Researcher: The target is a DUF771 domain-containing protein from Limosilactobacillus: MSKVSLSNLEISIPDNLVVIPKTELDRLWNDELVGRMWGITDVAKRLGVSDKWVRNEILYNPRFKLEIENLKLQGVVIKGPGTSPWRFQASKFGPWLDNHIQNFKWS
The starting antibody Fv is: VH: QVQLQESGPGLVKPSETLSLTCAVSGHSIDYDYEWGWIRQPPGRGLEWIGSINFDGIIITNPSLKSRATISVDTSKNQFSLKLNSVTAADTAVYYCARWGNIFQKESYWGQGTLVTVSS VL: DIQLTQSPSFLSASVGDRVTIICRASQGISRYLAWYQQKPGKAPKLLIYAASRLQSGVPSRFSGSGSGTEFTLTISSLQPEDFATYYCQQMYSDRLTFGQGTKVEIK

This is the structural model for those sequences.
């Protein structure tokens, strides 16, 4: 819990900034992802890598094969046959990515 | 087994459009792979022309200044190249090819077809 | 665009020699590099994928190494059938690029 001391202290807030509770900030961030479907490009932008890196190091890497199949069964990852593109539920795949950051081969 | 075969005219006049088709057999065109065109001028190196990526998006070499158009016909299991406003510099052997991800051990190329740009 | 520079561009060697070809990338491409062999009048043939993995049917005298920006193709004992031009290719970017090639001649 952060404190605000009021002993003759004034805090100037620039016109382009607001103060909100941390829980409201967290809610707004979560609302950004709820209902949002990502493509590979969205995942690549989140990770700061190329689309091919995401495809190769995550989606087709044998190391993650069982996890990706489980995510498909859950509807978090969607890949139909043929020419169907990859799609991802942002609100669930985002946290999965965050939990696996140290498992990816960054070099 | 997968086979790719280029077809099209071997001689094209300057300023006209070069048009090639790659017929794919042994595998349906899908986007688990990338499909594309490469060319090689006589005695020179390989130059990528463009590809259909794993999202079905067509990307072409900017050095060709939007002269290259790639299309896919999944019902015929073919993909095609058109190169507009050709000059003698476009004389090359043209290959179609398929690339997999880095965990796949196969890359398939057609045999190549020479296209000569000459009046 | 990612530029690939091969060295040497041309080399002459005897049967039995150890041959080394270097490919340098203008930016990091992880292990997203392939090596091809091309004989006159033929399409390029894949030798090495993922920088170091030997394609099926390729003799074990061929090997690849490297990651990031510097990659090496090695032929441990050059054979008469290895007279060819060798190309590196990156697959990190959506815009594929090739090295300029290395022509290997038998003395």
């Amino acid at each position: 819990m952060s404190k605000v001391s009021l002993s003759n202290l004034e805090i100037s807030i620039p016109d382009n900034l607001v103060v909100i509770p941390k829980t409201e900030l967290d809610r707004l961030w979560n609302d950004e992802l709820v209902g949002r479907m990502w493509g590979i490009t969205d995942v690549a932008k989140r990770l700061g890598v190329s689309d091919k890196w995401v495809r190769n190091e995550i989606l087709y890497n044998p190391r993650f094969k069982l996890e990706i199949e489980n995510l498909k069964l859950q509807g978090v990852v969607i890949k139909g046959p043929g020419t169907s593109p990859w799609r991802f539920q942002a609100s669930k795949f985002g946290p999965w990515l965050d939990n696996h950051i140290q498992n990816f081969k960054w070099s | 087994q997968v086979q790719l075969q280029e077809s099209g005219p071997g001689l094209v006049k300057p300023s006209e459009t070069l048009s090639l088709t790659c017929a794919v057999s042994g595998h349906s065109i899908d986007y688990d792979y990338e499909w594309g065109w490469i060319r090689q001028p006589p005695g020179r190196g390989l130059e990528w022309i463009g590809s259909i990526n794993f999202d079905g998006i067509i990307i072409t070499n900017p050095s060709l200044k939007s002269r290259a158009t790639i299309s896919v016909d999944t019902s015929k299991n073919q993909f095609s190249l058109k190169l507009n406003s050709v000059t003698a510099a476009d004389t090359a052997v043209y290959y179609c090819a398929r690339w997999g991800n880095i965990f796949q051990k196969e890359s398939y190329w057609g045999q190549g077809t020479l296209v000569t740009v000459s009046s | 665009d990612i530029q690939l520079t091969q060295s040497p561009s041309f080399l002459s060697a005897s049967v039995g020699d150890r041959v080394t070809i270097i490919c340098r990338a203008s930016q990091g491409i992880s292990r997203y590099l392939a090596w091809y062999q091309q004989k006159p009048g033929k399409a390029p043939k894949l030798l090495i994928y993922a920088a170091s993995r030997l394609q099926s049917g390729v003799p074990s005298r061929f090997s690849g190494s490297g990651s990031g920006t510097e990659f090496t193709l090695t032929i441990s004992s050059l054979q008469p059938e290895d007279f060819a031009t060798y190309y590196c290719q990156q697959m990190y970017s959506d815009r594929l690029t090739f090295g300029q090639g290395t022509k290997v001649e038998i003395k």
Where does it sit?

Modeller: Over the target's helical stretch from K52 to Y60, and on loops around S50, P62, G82 and K105. Numbering is sequential along each chain, and antibody residues are marked VH or VL. Nothing here has been made or assayed; structures and outcomes alike are computed.

Researcher: What happens with VH Y31->T and VL R31->M, both in CDR1 loops?

Modeller: Computed binding goes down, and the complex cannot be placed reliably. VH Y31 had a backbone hydrogen bond to target G82 and lay against T83. VL R31 had a salt bridge to target E57, which uncharged methionine cannot form. Either substitution could be responsible.

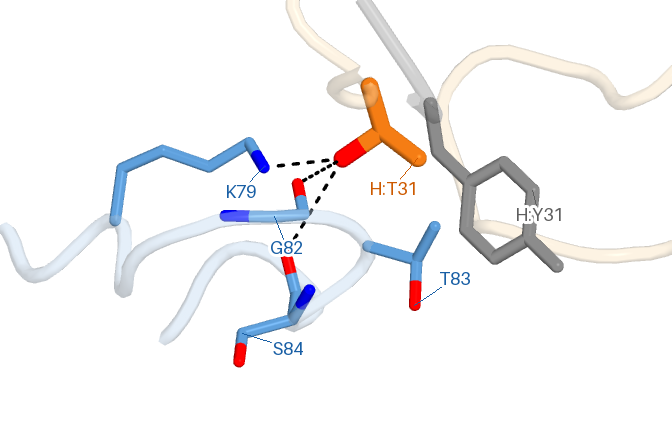
VH Y31->T near target G82 and T83, with old side chains gray, new ones orange and target residues blue in all close-ups. In every panel, a dashed line is a polar contact in that particular model; a bond that most other predictions lack is treated as absent in the text.

Researcher: And VH Y33->D in CDR-H1 with VL Y92->K in CDR-L3?

Modeller: Predicted binding is about level, so the starting design remains the incumbent, the best so far. VH position 33 only grazes target R55 either way. The lysine gives up the tyrosine's contacts with target S50 and W53 and merely brushes K52. The contacts don't explain why this costs so little.

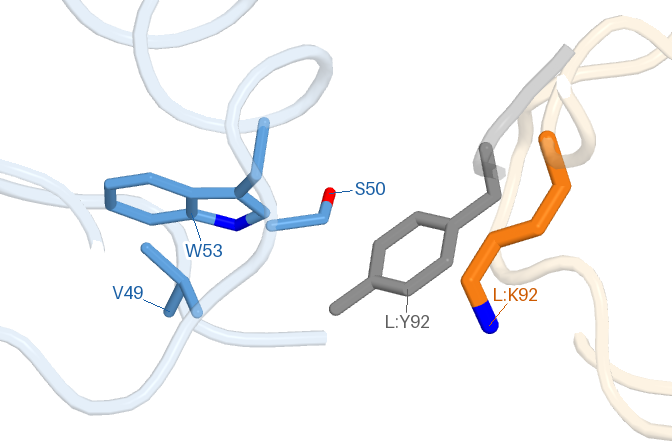
VL Y92->K beside target V49, S50 and W53.

Researcher: What about VL M91->F, in CDR-L3?

Modeller: Computed binding hardly moves, and methionine stays. It makes only glancing contact with target K52, whereas phenylalanine hydrogen-bonds to K52 through its backbone, a bond that needs no particular side chain.

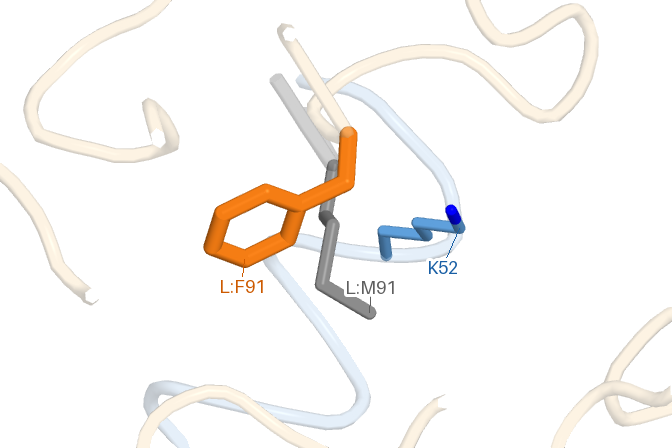
VL M91->F beside target K52.

Researcher: How do VH G56->I in CDR-H2 and VH F103->R in CDR-H3 fare?

Modeller: They are predicted to strengthen binding greatly, giving a new incumbent. Glycine had no stable contact, while isoleucine rests against target G82 and T83. Phenylalanine lay along target N56, Y60, N61 and P62; arginine, a long hydrogen-bond donor, bonds to the backbone of N56 and Y60 and leans on N61.

The pose also shifts. VH D30 and Y31 let go of the G82 loop, and VH D55 gains a salt bridge to target R55 and a hydrogen bond to Y60. Neither substitution can be credited separately.

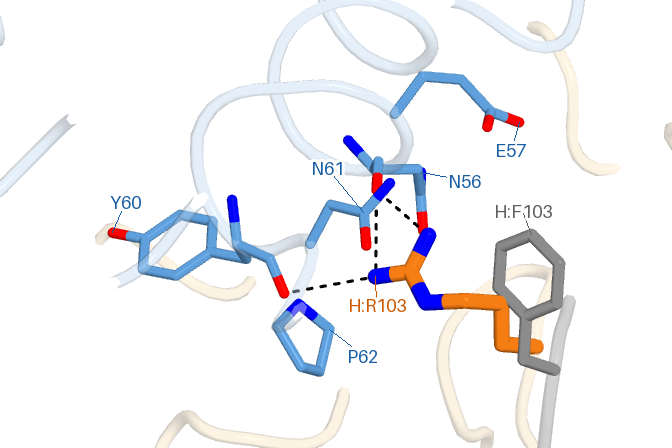
VH F103->R near target N56, Y60 and N61, with the old binder laid onto the new pose.

Researcher: From there, VH R103->L with VL L96->F in CDR-L3?

Modeller: Computed binding goes down sharply, with no dependable pose. Leucine's side chain cannot donate arginine's hydrogen bonds to the target backbone, a plausible cause. But VL L96 only skimmed target K52, and a bulkier ring there may also disturb the fit.

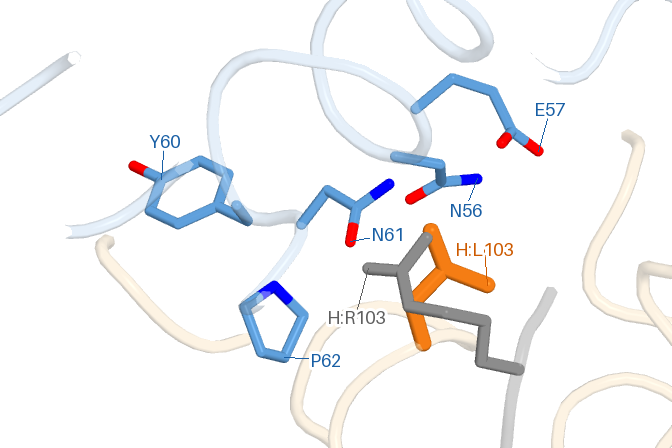
VH R103->L near target N56, Y60 and N61.

Researcher: What of VH N53->Y in CDR-H2 and VL D94->N in CDR-L3?

Modeller: This step is predicted to weaken binding severely, and the pose becomes uncertain. VL D94, though near the like-charged target D51, formed a salt bridge with R55 that neutral asparagine cannot keep. VH N53 scarcely reached R55, and tyrosine might crowd that spot.

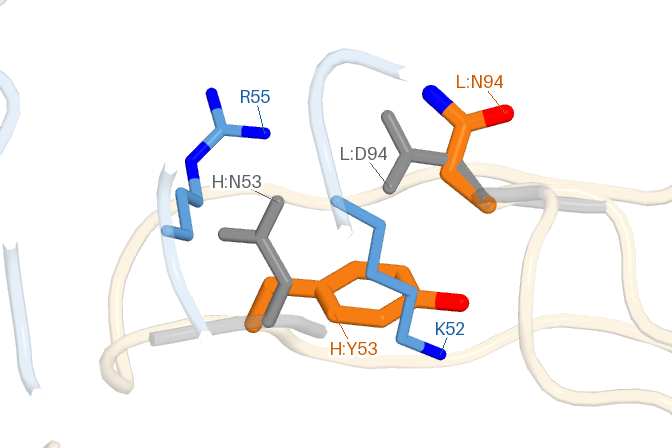
VL D94->N and VH N53->Y near target K52 and R55, with the variant laid onto the earlier pose.

Researcher: And VH I56->G with VL R31->N?

Modeller: Down goes computed binding, by a wide margin, and no trustworthy pose emerges. Glycine removes the side chain that met target G82 and T83. VL R31 paired with target E57, hydrogen-bonded to the K105 backbone and touched S107; asparagine is shorter and uncharged. Both losses may matter.

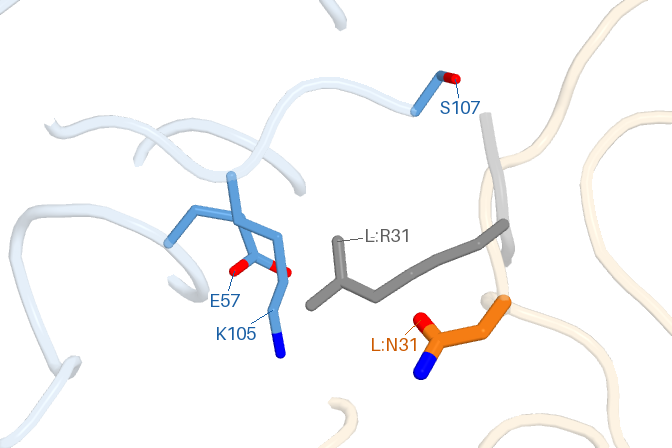
VL R31->N near target E57, K105 and S107.

Researcher: What do VH F54->Y in CDR-H2 and VL Y32->S in CDR-L1 do?

Modeller: They are predicted to weaken binding greatly, leaving the pose unresolved. VH F54, resting on target Y60, gains only a hydroxyl. VL Y32 loses a ring that covered target W53, N56 and E57 and held its hydroxyl within bonding reach of E57. I suspect that loss, though this step doesn't isolate it.

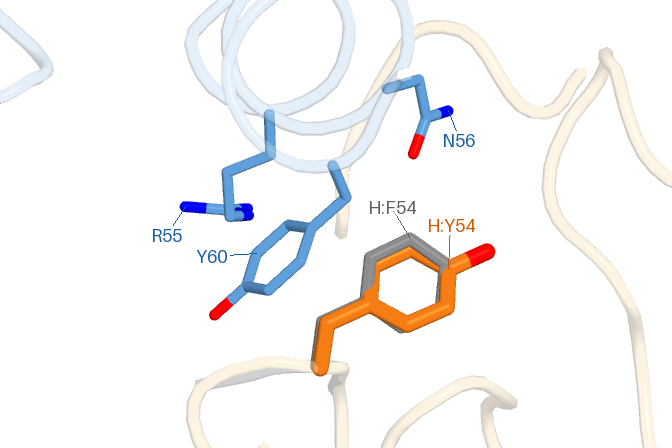
VH F54->Y near target R55, N56 and Y60.

Researcher: What about VL M91->F on the present incumbent?

Modeller: Computed binding goes up, and the substitution is kept. Both side chains only graze target K52. Elsewhere, VH R103 gains contact with target P62, while VL D94 loses its salt bridge to R55. These contacts don't clearly explain the gain, but the earlier neutral result suggests the effect depends on the surrounding design.

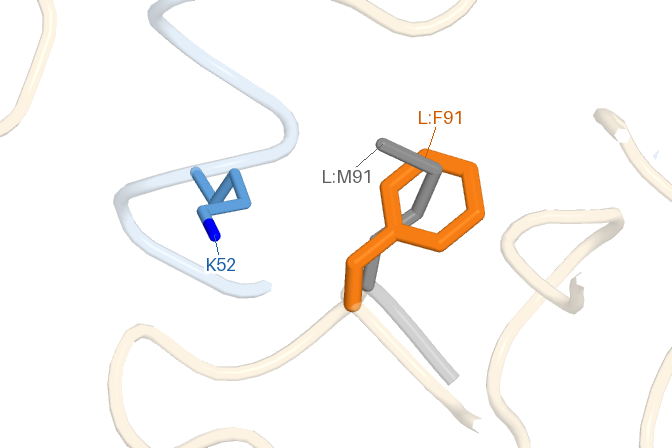
VL M91->F next to target K52.

Researcher: Then VH F54->Q with VH I56->Q?

Modeller: The pair is predicted to strengthen binding and joins the incumbent. VH Q54 still lies against target Y60, and VH Q56 keeps G82 but leaves T83. VL D94 regains its salt bridge, and VL F91 makes a backbone hydrogen bond to target K52. Glutamine offers reach with a polar tip, so these positions apparently need not be hydrophobic.

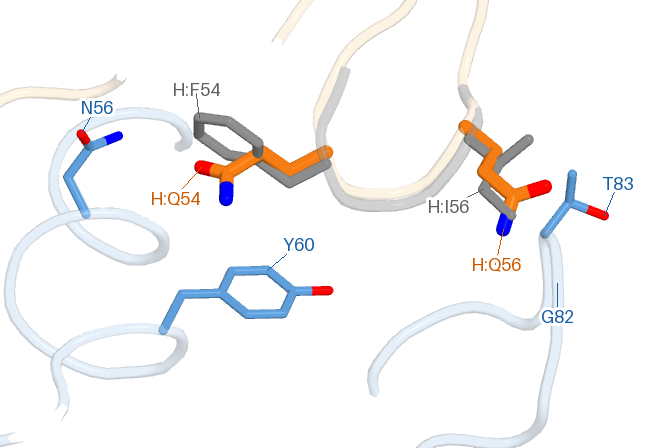
VH I56->Q and VH F54->Q near target Y60, G82 and T83.

Researcher: How about VL S30->A and VL Y32->H, both in CDR-L1?

Modeller: Computed binding goes down steeply. Alanine lacks the serine hydroxyl and loses the hydrogen bond to the target's W106 backbone. Histidine keeps target W53 and the bond to E57, but the smaller ring misses N56. VH I102 also loses N56, and VH D55 lies less closely against R55, so the disturbance seems to spread across both chains.

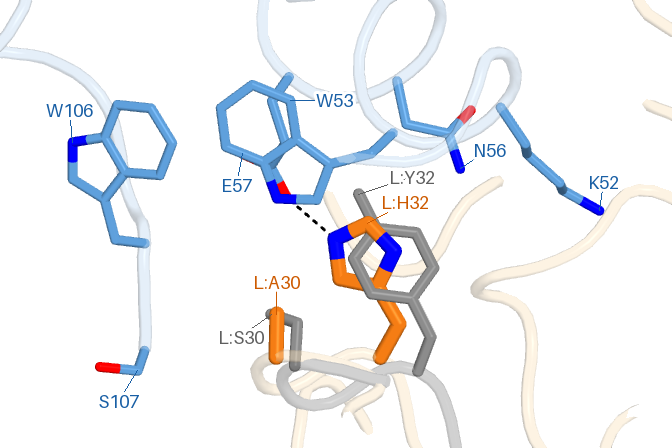
VL Y32->H and VL S30->A near target W53, N56, E57 and W106.

Researcher: And VL S93->D with VL D94->S, in CDR-L3?

Modeller: The swap is predicted to weaken binding markedly, and the complex has no reliable arrangement. It moves the acid from its salt bridge with target R55 to a position that only brushed K52. Net charge is unchanged, so placement probably matters.

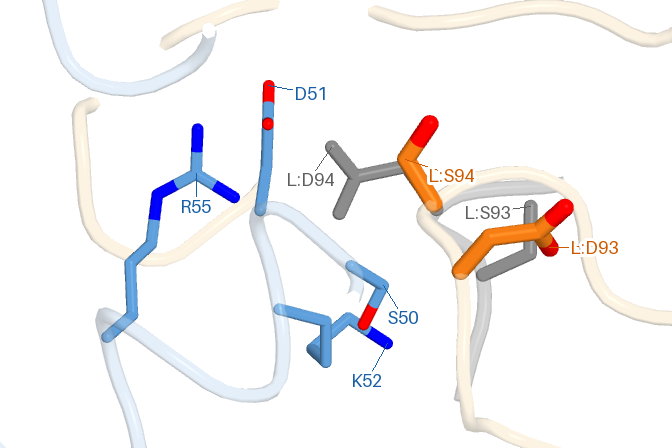
VL D94->S and VL S93->D near target D51, K52 and R55, with the variant laid onto the earlier pose.

Researcher: What comes of VH R103->E with VL S93->Y?

Modeller: Computed binding goes down a long way. Glutamate finds a hydrogen bond to target N61 and a salt bridge to K105, but sits near the like-charged E57 and loses arginine's backbone bonds, probably a poor trade. The tyrosine settles against target S50, while VL F91 loses its bond to K52.

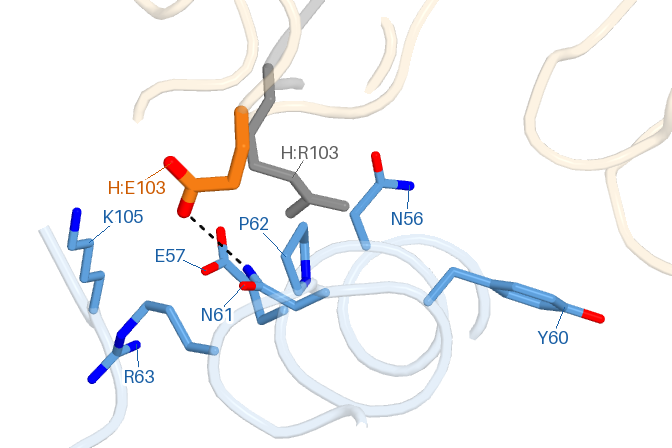
VH R103->E near target N56, E57, Y60, N61 and K105.

Researcher: And VH R103->F with VL Y32->N?

Modeller: Together they are predicted to weaken binding heavily. Phenylalanine touches target E57 and N61 but cannot supply arginine's hydrogen bonds. Asparagine hardly reaches W53 or E57, and VH I102 again loses target N56. Both sides of the grip on the helix appear to suffer.

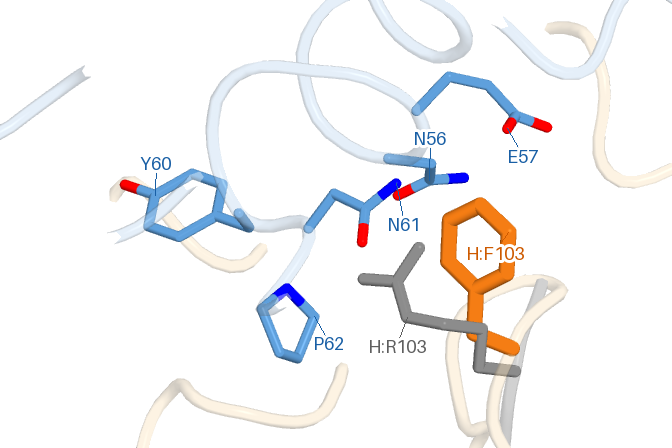
VH R103->F near target N56, E57, Y60 and N61.

Researcher: What about VL Y32->R with VL Y92->R?

Modeller: Computed binding goes down drastically, with no credible pose. Both tyrosines lay against target W53, and VL Y92 also touched V49 and hydrogen-bonded with S50. Two flexible cations near target K52 may replace those rings poorly. Since VL Y92->K was tolerated in an earlier pairing, position 32 is the likelier culprit.

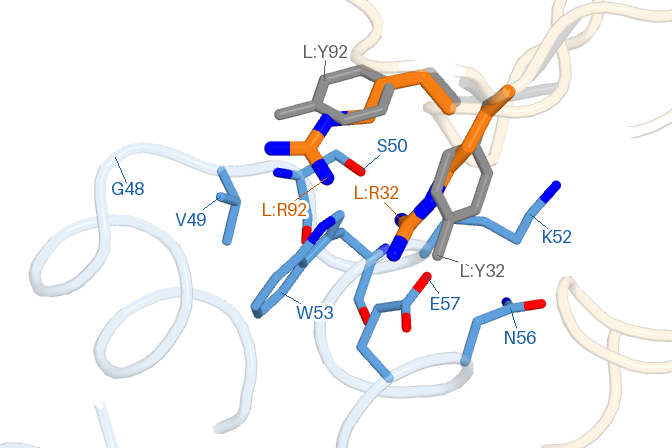
VL Y92->R and VL Y32->R near target S50, W53 and E57, with the variant laid onto the earlier pose.

Researcher: Which design is best overall?

Modeller: The one carrying VH F54->Q, G56->Q and F103->R with VL M91->F. Its predicted binding is far stronger than the start's, and its interface is modelled with confidence.
Its sequence is: VH: QVQLQESGPGLVKPSETLSLTCAVSGHSIDYDYEWGWIRQPPGRGLEWIGSINQDQIIITNPSLKSRATISVDTSKNQFSLKLNSVTAADTAVYYCARWGNIRQKESYWGQGTLVTVSS VL: DIQLTQSPSFLSASVGDRVTIICRASQGISRYLAWYQQKPGKAPKLLIYAASRLQSGVPSRFSGSGSGTEFTLTISSLQPEDFATYYCQQFYSDRLTFGQGTKVEIK

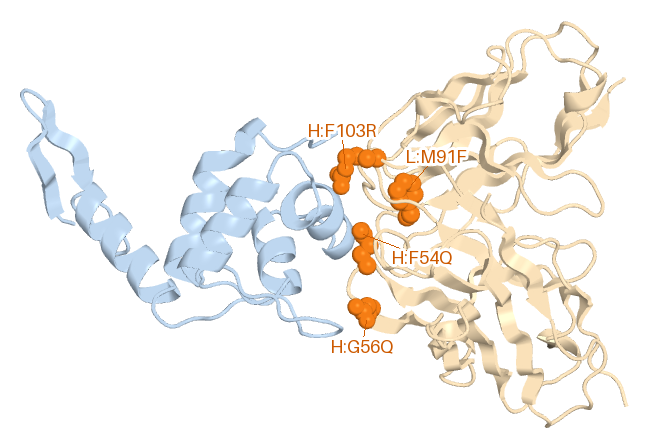
The final complex, with the target pale blue, the binder pale orange and side chains that differ from the start as orange spheres.

Researcher: So what does this target want from a binder?

Modeller: The predictions favor a grip on its helix from both chains: arginine at VH 103 bonding to the backbone of target N56 and Y60, VH I102 against N56, and tyrosine at VL 32 covering W53, N56 and E57. Around these, they favor matched charges, with VL R31 facing target E57, VH E34 facing K52, and VH D55 and VL D94 facing R55. At the edges, they favor glutamines at VH 54 and 56, phenylalanine at VL 91, and keeping VL S30 and Y92 for their hydrogen bonds to target loops.

They disfavor hydrophobic or acidic replacements for VH R103, smaller or cationic residues at VL 32, and removing the charge from VL 31 or 94. Those warnings all come from paired substitutions, so each position's share remains an inference.